# Substitutions in an antibody Fv modelled against Enterocin A Immunity

The target is the Enterocin A Immunity protein of Listeria grayi. Every structure and outcome here is computed, and none is measured.

Target sequence: MFKKKDAELFLELIKSLYNNHHEDLGADLKSNLVKAASSIENKEELGLIAVKLYPFIVSEASEKDKFHPKELDDLMQYVLKKKNKYERWFNFNRVGLFR

Starting design: VH: EVQLVQSGAEVKKPGESLKISCKGSGYTFTIGAFSWVRQMPGKGLEWMGFIIIVLSFTNYAPSFQGQVTISADKSISTAYLQWSSLKASDTAMYYCARDSLILPFSALDSWGQGTLVTVSS VL: DIQMTQSPSSLSASVGDRVTITCRASQSIGRRLAWYQQKPGKAPKLLIYAASILMSGVPSRFSGSGSGTDFTLTISSLQPEDFATYYCQQTYSTPQTFGQGTKVEIK

In silico complex, binder last:
């Protein structure tokens, strides 16, 4: 339920952004949306996918005078949450725990 | 080891329908984008459109919008190009080509052998 | 739509010649450009992607350069198997347009 539902949600957010707004998105973000979707379909780690996708979302969202659809914000919010959770997990494992 | 195998040559009359196929093997079918490319006799390559399998997204060049339909069937690893009513001007070689999405930038890294479509009275 | 203009449309050359083919985009496409080789009766074959990166198995006599609007395919020493038609393609935006092709013929 949780893993499969989460992957389906991530993919649906990507589809919603791409399929509705592809004419208004920059080429770098578009290529990386497709790569992220393919990585989700190939069962790759969702947190890592989010880490890799995030810079392209931020770059797109930061462009002056650019179309800024709700679907971009929705995806950005999801990706940021997944990225932050993944990075906390990584930092936790590197610091270690005292007995 | 990536292979794209297209359906055989077609001889048709104007007004007939046609659906040609491109079957992929040697990779996970849902990973990739499939373009259809027309080459009229003695002419260059024309990008017709593509399907991005994982997104269920199709896009067409303006001159082909409404003239053809691109689709796929994931269960048999096959992409399709379809006409509802052929014209003599549709006489051409039709290639399917795949972008594996592995390369840093998009490119058509695998090609089918082509399907010759001849439309004449 | 982004227009891709190849030059020349055809050329005649001898084995051993250096051959240069150019491709110009009607607007900047960064490095989102591919080069294909097509021999008579055969499907095209990808040679170069990202303007300059050779596909595995492509001989080192092929090279690509350029960024933005102006791109070049060079064959440093033409071989008998290189007589073919070459196409550039922009992959920056849909429609992912091809150039009109450059036919390289034996002199």
């Amino acid at each position: 339920m949780f893993k499969k539902k989460d992957a389906e949600l991530f993919l649906e957010l990507i589809k919603s952004l791409y399929n509705n707004h592809h004419e208004d998105l920059g080429a770098d973000l578009k290529s990386n949306l497709v790569k992220a979707a393919s990585s989700i379909e190939n069962k790759e780690e969702l947190g890592l996918i989010a880490v890799k996708l995030y810079p392209f979302i931020v770059s797109e969202a930061s462009e002056k005078d650019k179309f800024h659809p709700k679907e971009l914000d929705d995806l950005m919010q999801y990706v940021l949450k997944k990225k932050n959770k993944y990075e906390r997990w990584f930092n936790f494992n590197r610091v270690g725990l005292f007995r | 080891e990536v292979q794209l195998v297209q359906s055989g040559a077609e001889v048709k009359k104007p007004g007939e329908s046609l659906k040609i196929s491109c079957k992929g093997s040697g990779y996970t079918f849902t990973i990739g984008a499939f373009s259809w490319v027309r080459q009229m006799p003695g002419k260059g390559l024309e990008w017709m459109g593509f399907i991005i399998i994982v997104l269920s997204f199709t896009n067409y060049a303006p001159s082909f919008q409404g003239q053809v339909t691109i689709s796929a069937d994931k269960s048999i690893s096959t992409a399709y190009l379809q006409w509802s009513s052929l014209k003599a001007s549709d006489t051409a070689m039709y290639y399917c080509a795949r972008d594996s999405l592995i390369l840093p930038f998009s490119a058509l890294d695998s090609w089918g052998q082509g399907t010759l479509v001849t439309v004449s009275s | 739509d982004i227009q891709m203009t190849q030059s020349p449309s055809s050329l005649s050359a001898s084995v051993g010649d250096r051959v240069t083919i150019t491709c110009r985009a009607s607007q900047s496409i960064g490095r989102r450009l591919a080069w294909y080789q097509q021999k008579p009766g055969k499907a095209p074959k990808l040679l170069i992607y990202a303007a300059s990166i050779l596909m595995s198995g492509v001989p080192s006599r092929f090279s690509g350069s350029g960024s933005g609007t102006d791109f070049t395919l060079t064959i440093s020493s033409l071989q008998p198997e290189d007589f073919a038609t070459y196409y550039c393609q922009q992959t920056y935006s849909t429609p992912q347009t091809f150039g009109q092709g450059t036919k390289v013929e034996i002199k």

Numbering runs sequentially along each chain. The Fv sits on a helical face of the target. Heavy-chain CDR-H2 covers target Tyr18 and its surroundings, CDR-H1 lies against Ser38 and Asn42, and CDR-H3 meets Val34 and Lys35. The light chain reaches target Ala27, Asp28 and Ser31. Each variant is compared with the parent, the best design so far.

## 1. Heavy-chain p.Thr28Lys/p.Leu101Asn

Thr28 has no steady target contact, and Leu101 packs against target Val34. Relative to the parent, the pair strengthens the predicted association and is carried forward.

Lys28 hydrogen-bonds to the backbone of target Glu41. Asn101 lies against target Lys35 and hydrogen-bonds to Ser38, which heavy-chain Val54 stops touching. Either new polar link could account for the gain.

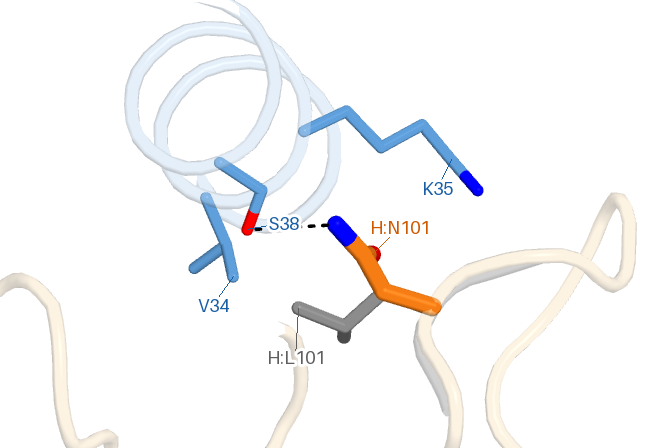
Heavy-chain p.Leu101Asn near target Val34, Lys35 and Ser38, with the old side chain gray, the new one orange and the target blue. Here and below, any dashes link polar atoms that lie close in one sampled model; only those that persist from model to model count as bonds in the text.

## 2. Heavy-chain p.Leu108Ser and light-chain p.Gly30Ser

Neither original residue steadily touches the target. Predicted affinity stands about level with that of the parent, which stays.

Neither serine makes a steady contact, which probably explains the indifference, although heavy-chain Leu103 loses its backbone hydrogen bond to target Lys35.

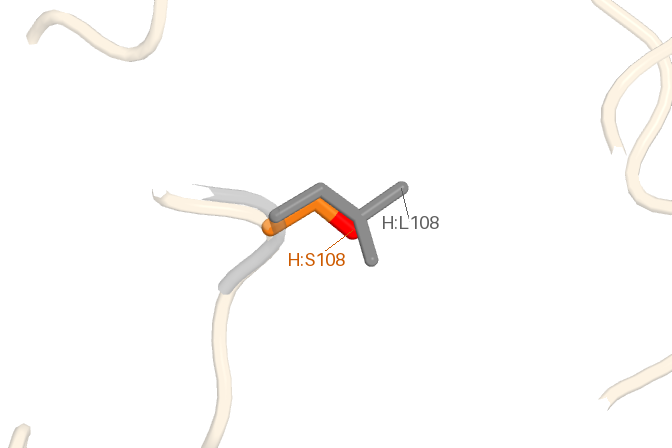
Heavy-chain p.Leu108Ser, with no target residue near enough to draw.

## 3. Heavy-chain p.Ile52Trp and light-chain p.Tyr92Val

Ile52 nestles against target Tyr18 and Val34, while Tyr92 rests on Ala27. The pair is expected to weaken binding greatly.

No reliable pose emerges. Tryptophan may crowd a space that fits isoleucine, or valine may fall short of target Ala27.

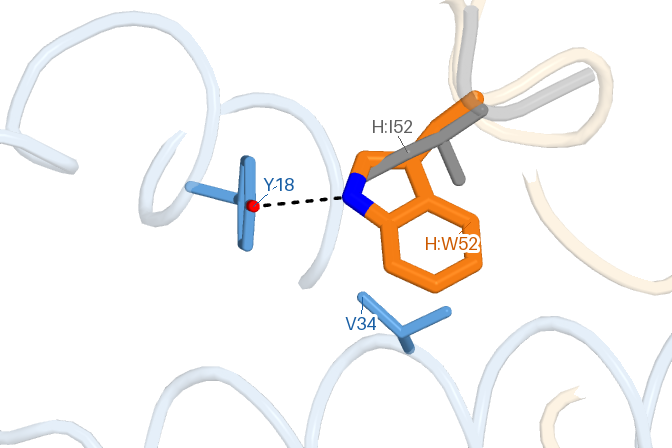
Heavy-chain p.Ile52Trp with target Tyr18 and Val34.

## 4. Heavy-chain p.Ser56Asp/p.Phe57Met

Ser56 grazes target Asn19, and Phe57 lies against Tyr18, Asn19 and His22. On a quick pass, the pair seems to hurt predicted binding badly.

Asp56 has no steady contact, while Met57 keeps the same neighbours. Hydrogen bonds from heavy-chain Asn101 to target Ser38 and from heavy-chain Leu103 to target Lys35 disappear. Flexible methionine may seat the antibody less firmly than a flat ring does.

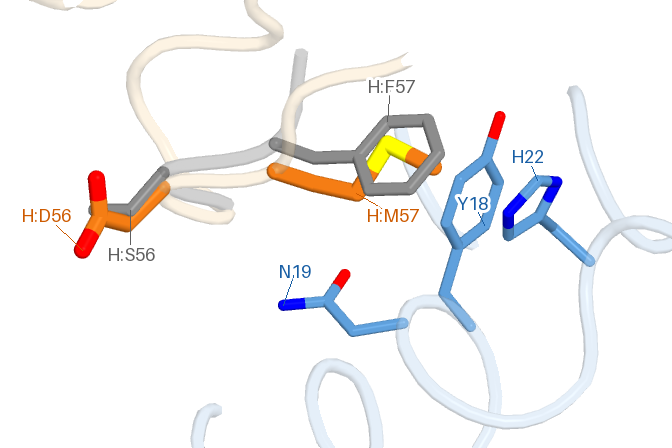
Heavy-chain p.Ser56Asp/p.Phe57Met with target Tyr18, Asn19 and His22.

## 5. Heavy-chain p.Lys28Arg/p.Asn101Ser

Lys28 hydrogen-bonds to the target Glu41 backbone, and Asn101 engages target Lys35 and Ser38. What this pair produces in the model is weaker binding.

Arg28 turns to target Asn42, packing and hydrogen-bonding there, while heavy-chain Ile31 loses that contact. Ser101 only brushes target Val34 and Lys35 and may be too short to reach Ser38. A new hydrogen bond from light-chain Arg32 to the target Ala27 backbone apparently does not compensate.

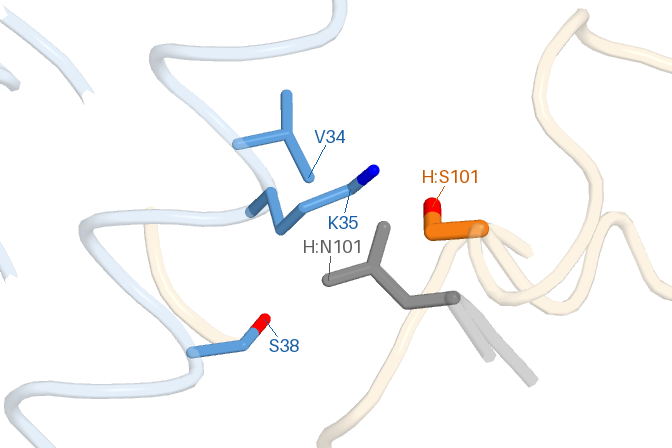
Heavy-chain p.Asn101Ser with target Val34, Lys35 and Ser38.

## 6. Heavy-chain p.Ala33Thr/p.Ser56Asp

Ala33 has no steady contact, and Ser56 skims target Asn19. The variant is predicted to bind the target better and becomes the parent.

Thr33 just reaches target Val34, Asp56 still skims Asn19, and heavy-chain Asn101 no longer packs against target Lys35. These contacts do not explain the gain. Since Asp56 is tolerated here, Met57 becomes the likelier cause of the loss in variant 4.

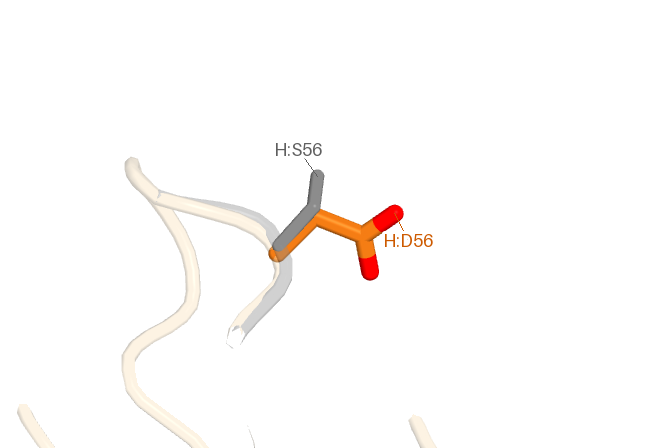
Heavy-chain p.Ser56Asp, with no target residue within drawing range.

## 7. Heavy-chain p.Ile31Ser/p.Phe105Lys

Ile31 sits against target Ser38, Glu41 and Asn42, while Phe105 has no steady partner. Relative to the parent, the predicted association is little altered, and neither substitution is kept.

The new serine barely reaches target Ser38, and heavy-chain Lys28 and Thr30 let go of target Glu41. Lys105 forms a salt bridge with target Asp28, which may offset those losses.

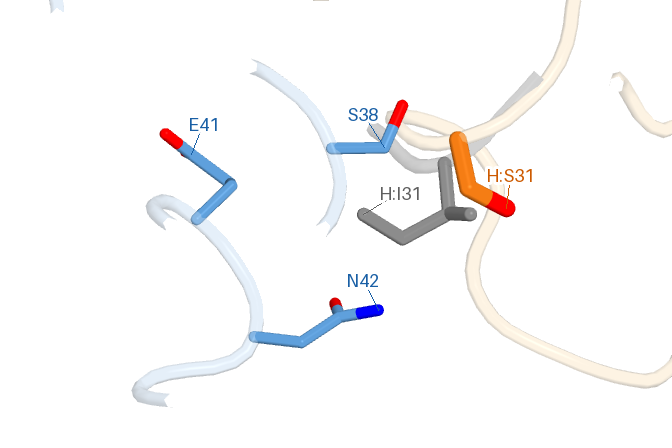
Heavy-chain p.Ile31Ser with target Ser38, Glu41 and Asn42.

## 8. Heavy-chain p.Ile31Leu and light-chain p.Gly30Ser

Ile31 touches target Ser38, Glu41 and Asn42, and Gly30 makes no steady contact. Computed affinity stands roughly level with that of the parent, which remains.

Leu31 keeps target Ser38 and Asn42, and Ser30 again finds no partner. Heavy-chain Thr30 loses its hydrogen bond to target Glu41, and heavy-chain Leu55 leaves target Lys15. This edge of the interface appears forgiving.

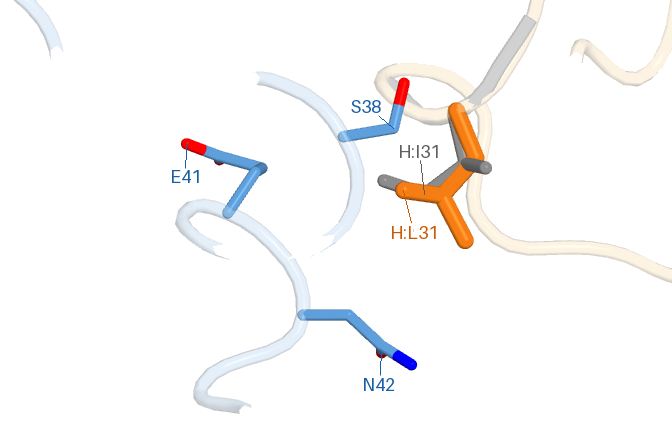
Heavy-chain p.Ile31Leu beside target Ser38, Glu41 and Asn42.

## 9. Heavy-chain p.Thr30Arg/p.Ile52Pro

Thr30 packs against target Glu41 and hydrogen-bonds to it, while Ile52 spans Tyr18 and Val34. The pair is expected to weaken binding.

Arg30 forms a salt bridge with target Glu41, but Pro52 retains only Val34. Heavy-chain Ile31 and Leu55 gain contacts, while light-chain Arg32 stops packing against target Ala27. Uncovering target Tyr18, or proline's constraint on the loop, may outweigh the gains.

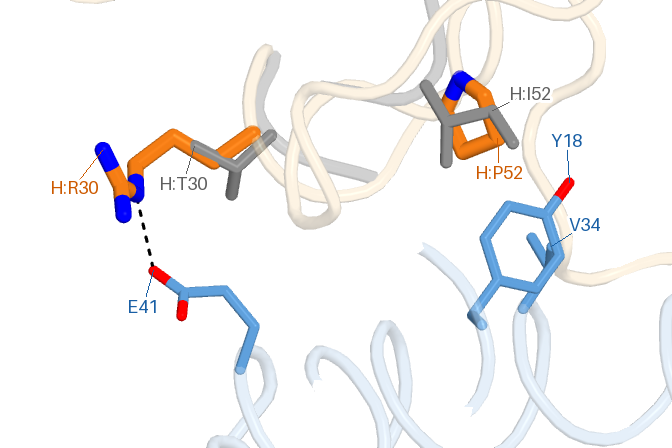
Heavy-chain p.Thr30Arg/p.Ile52Pro with target Tyr18, Val34 and Glu41.

## 10. Heavy-chain p.Leu55Asn and light-chain p.Tyr92Asn

Leu55 lies against target Lys15 and Tyr18, its backbone hydrogen-bonding to Asn19. Tyr92 covers target Ala27. At first look, the pair seems to hurt modelled binding severely.

The variant has no dependable pose. Both positions face nonpolar surface, where a small amide plausibly fits poorly.

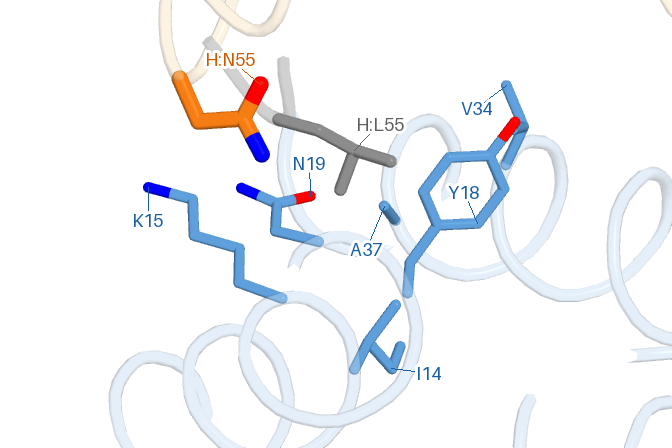
Heavy-chain p.Leu55Asn, laid onto the parent's pose, with target Ile14, Lys15, Tyr18, Asn19, Val34 and Ala37.

## 11. Heavy-chain p.Val54Ser/p.Leu55Phe

Val54 touches target Ala37 and Glu41, and Leu55 engages Lys15, Tyr18 and Asn19. What the pair produces is weaker predicted binding.

Ser54 keeps only target Glu41. Phe55 preserves leucine's contacts and adds target Ile14, Val34 and Ala37. Wider contact need not mean better fit: the ring may be too bulky, or valine's packing may be missed.

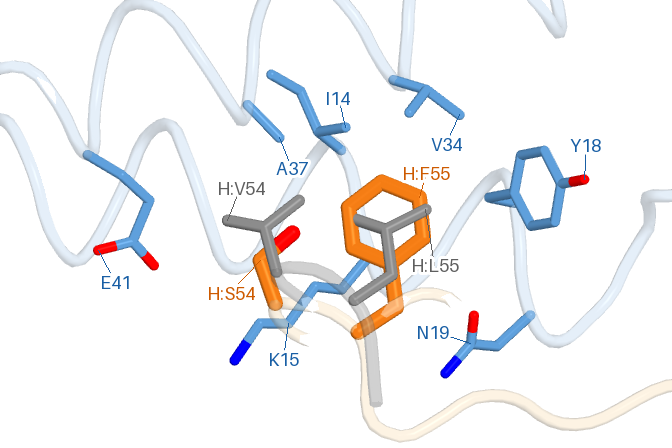
Heavy-chain p.Val54Ser/p.Leu55Phe with target Ile14, Lys15, Tyr18, Asn19, Val34, Ala37 and Glu41.

## 12. Heavy-chain p.Phe57Leu and light-chain p.Arg32Lys

Phe57 covers target Tyr18, Asn19 and His22. Arg32 rests on target Ala27, forms a salt bridge with Asp28 and hydrogen-bonds to Ser31. The variant is predicted to bind far worse.

Its placement is uncertain. Leucine lacks the aromatic face, and lysine keeps the charge without arginine's broad hydrogen-bonding group, so either could be responsible.

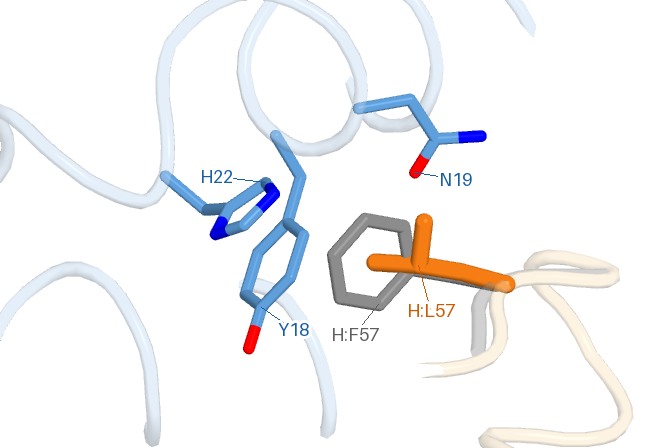
Heavy-chain p.Phe57Leu with target Tyr18, Asn19 and His22.

## 13. Heavy-chain p.Phe57Arg/p.Pro104Phe

Phe57 packs against target Tyr18, Asn19 and His22, and the Pro104 backbone hydrogen-bonds to target Lys35. Relative to the parent, the computed association is much weaker.

No trustworthy pose is found. Arginine brings charge to an aromatic contact, and removing proline may loosen CDR-H3.

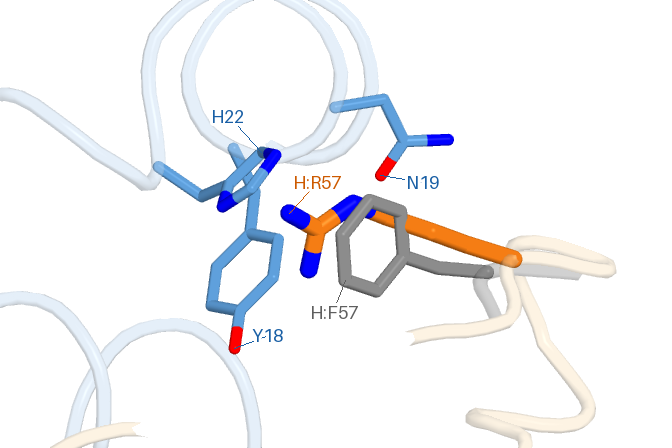
Heavy-chain p.Phe57Arg, laid onto the parent's pose, with target Tyr18, Asn19 and His22.

## 14. Heavy-chain p.Phe57His/p.Asn59Tyr

Phe57 meets target Tyr18, Asn19 and His22, and Asn59 grazes His22. Predicted affinity stands below that of the parent.

His57 keeps those neighbours and adds a hydrogen bond to target Asn19, while Tyr59 packs against target His22. The contacts do not explain the loss, though it is milder than with the non-aromatic replacements at 57, consistent with a preference for a ring.

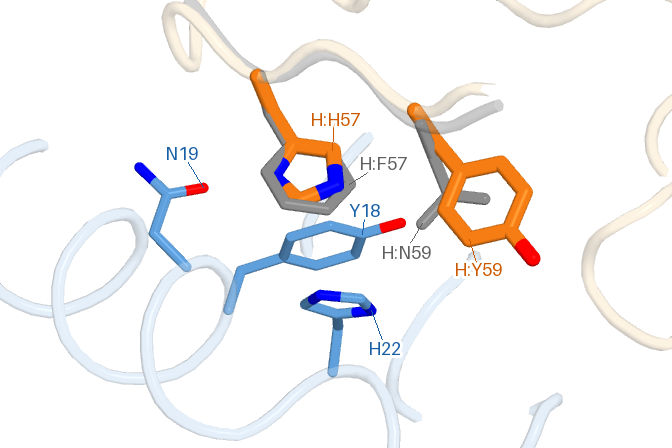
Heavy-chain p.Phe57His/p.Asn59Tyr with target Tyr18, Asn19 and His22.

## 15. Heavy-chain p.Ile52Leu/p.Leu55Glu

Both original residues press against target Tyr18, with Ile52 also touching Val34 and Leu55 engaging Lys15 and Asn19. The pair is expected to weaken binding sharply.

The model settles on no convincing pose. Burying glutamate in a largely nonpolar patch is a plausible cause, though leucine's different branching at 52 may contribute.

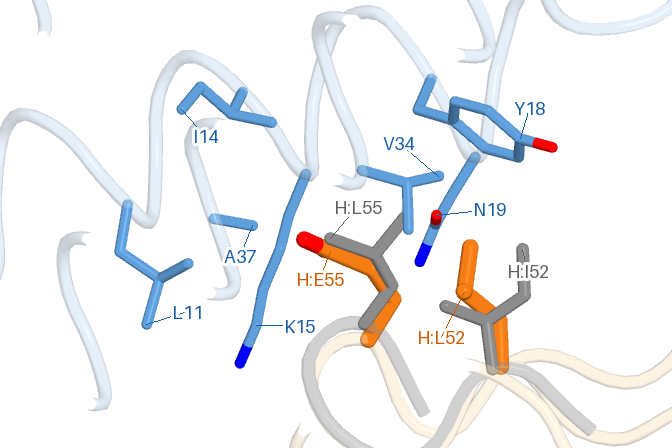
Heavy-chain p.Ile52Leu/p.Leu55Glu, laid onto the parent's pose, with target Leu11, Ile14, Lys15, Tyr18, Asn19, Val34 and Ala37.

## 16. Heavy-chain p.Leu55Phe and light-chain p.Arg32Leu

Leu55 contacts target Lys15, Tyr18 and Asn19, while Arg32 engages Ala27, Asp28 and Ser31. On a quick pass, the pair seems to hurt predicted binding greatly.

Phe55 again spreads to target Ile14 and Ala37, while heavy-chain Thr30 and Val54 lose some packing. Leu32 merely brushes target Ala27. The missing salt bridge and hydrogen bond probably explain why this fares worse than variant 11.

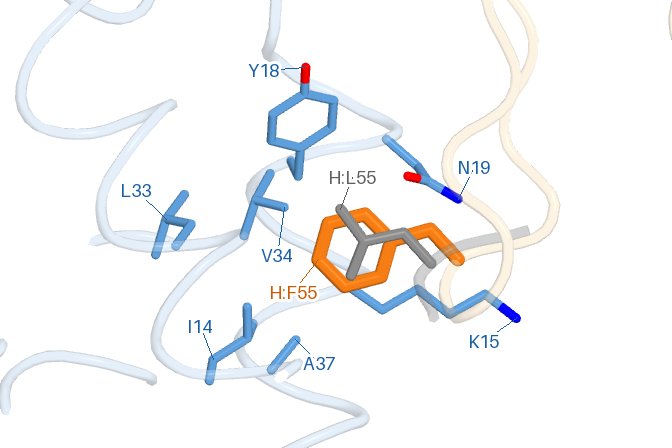
Heavy-chain p.Leu55Phe with target Ile14, Lys15, Tyr18, Asn19, Leu33, Val34 and Ala37.

## The best design

Variant 6 is best overall, carrying heavy-chain p.Thr28Lys/p.Ala33Thr/p.Ser56Asp/p.Leu101Asn. It has a confidently modelled interface and is predicted to bind far better than the starting design.

Final design: VH: EVQLVQSGAEVKKPGESLKISCKGSGYKFTIGTFSWVRQMPGKGLEWMGFIIIVLDFTNYAPSFQGQVTISADKSISTAYLQWSSLKASDTAMYYCARDSNILPFSALDSWGQGTLVTVSS VL: DIQMTQSPSSLSASVGDRVTITCRASQSIGRRLAWYQQKPGKAPKLLIYAASILMSGVPSRFSGSGSGTDFTLTISSLQPEDFATYYCQQTYSTPQTFGQGTKVEIK

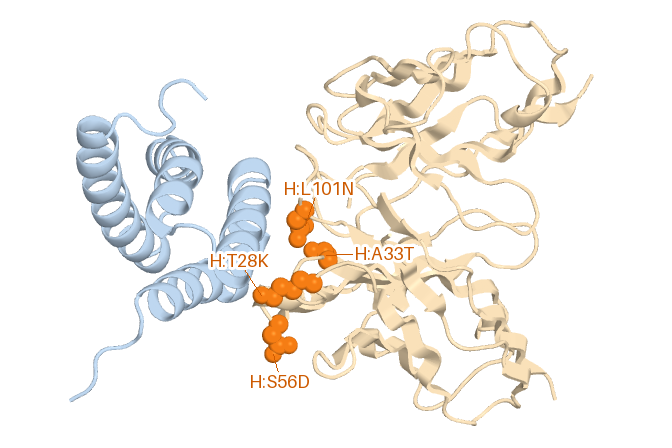
The final complex, with the target pale blue, the binder pale orange and side chains that differ from the start as orange spheres.

## What this target wants

Substitutions come in pairs, so preferences at single positions are inferences. The predictions favor a nonpolar CDR-H2 around target Tyr18, Val34 and Ala37: aliphatic heavy-chain Ile52, Val54 and Leu55, with aromatic Phe57 reaching target His22.

They also favor polar links around this core. Light-chain Arg32 serves target Asp28 and Ser31, beside light-chain Tyr92 on target Ala27. Heavy-chain Lys28 and Thr30 hydrogen-bond to target Glu41, and the backbone of heavy-chain Leu103 and Pro104 holds target Lys35. Heavy-chain Asn101, Thr33 and Asp56 accompany the predicted gains, while heavy-chain 31 seems tolerant.

The predictions argue against polar or charged side chains at heavy-chain 55, extra bulk at 52 or 55, losing the ring at 57, and replacing light-chain Arg32. Added contacts elsewhere do not appear to make up for disturbing this core.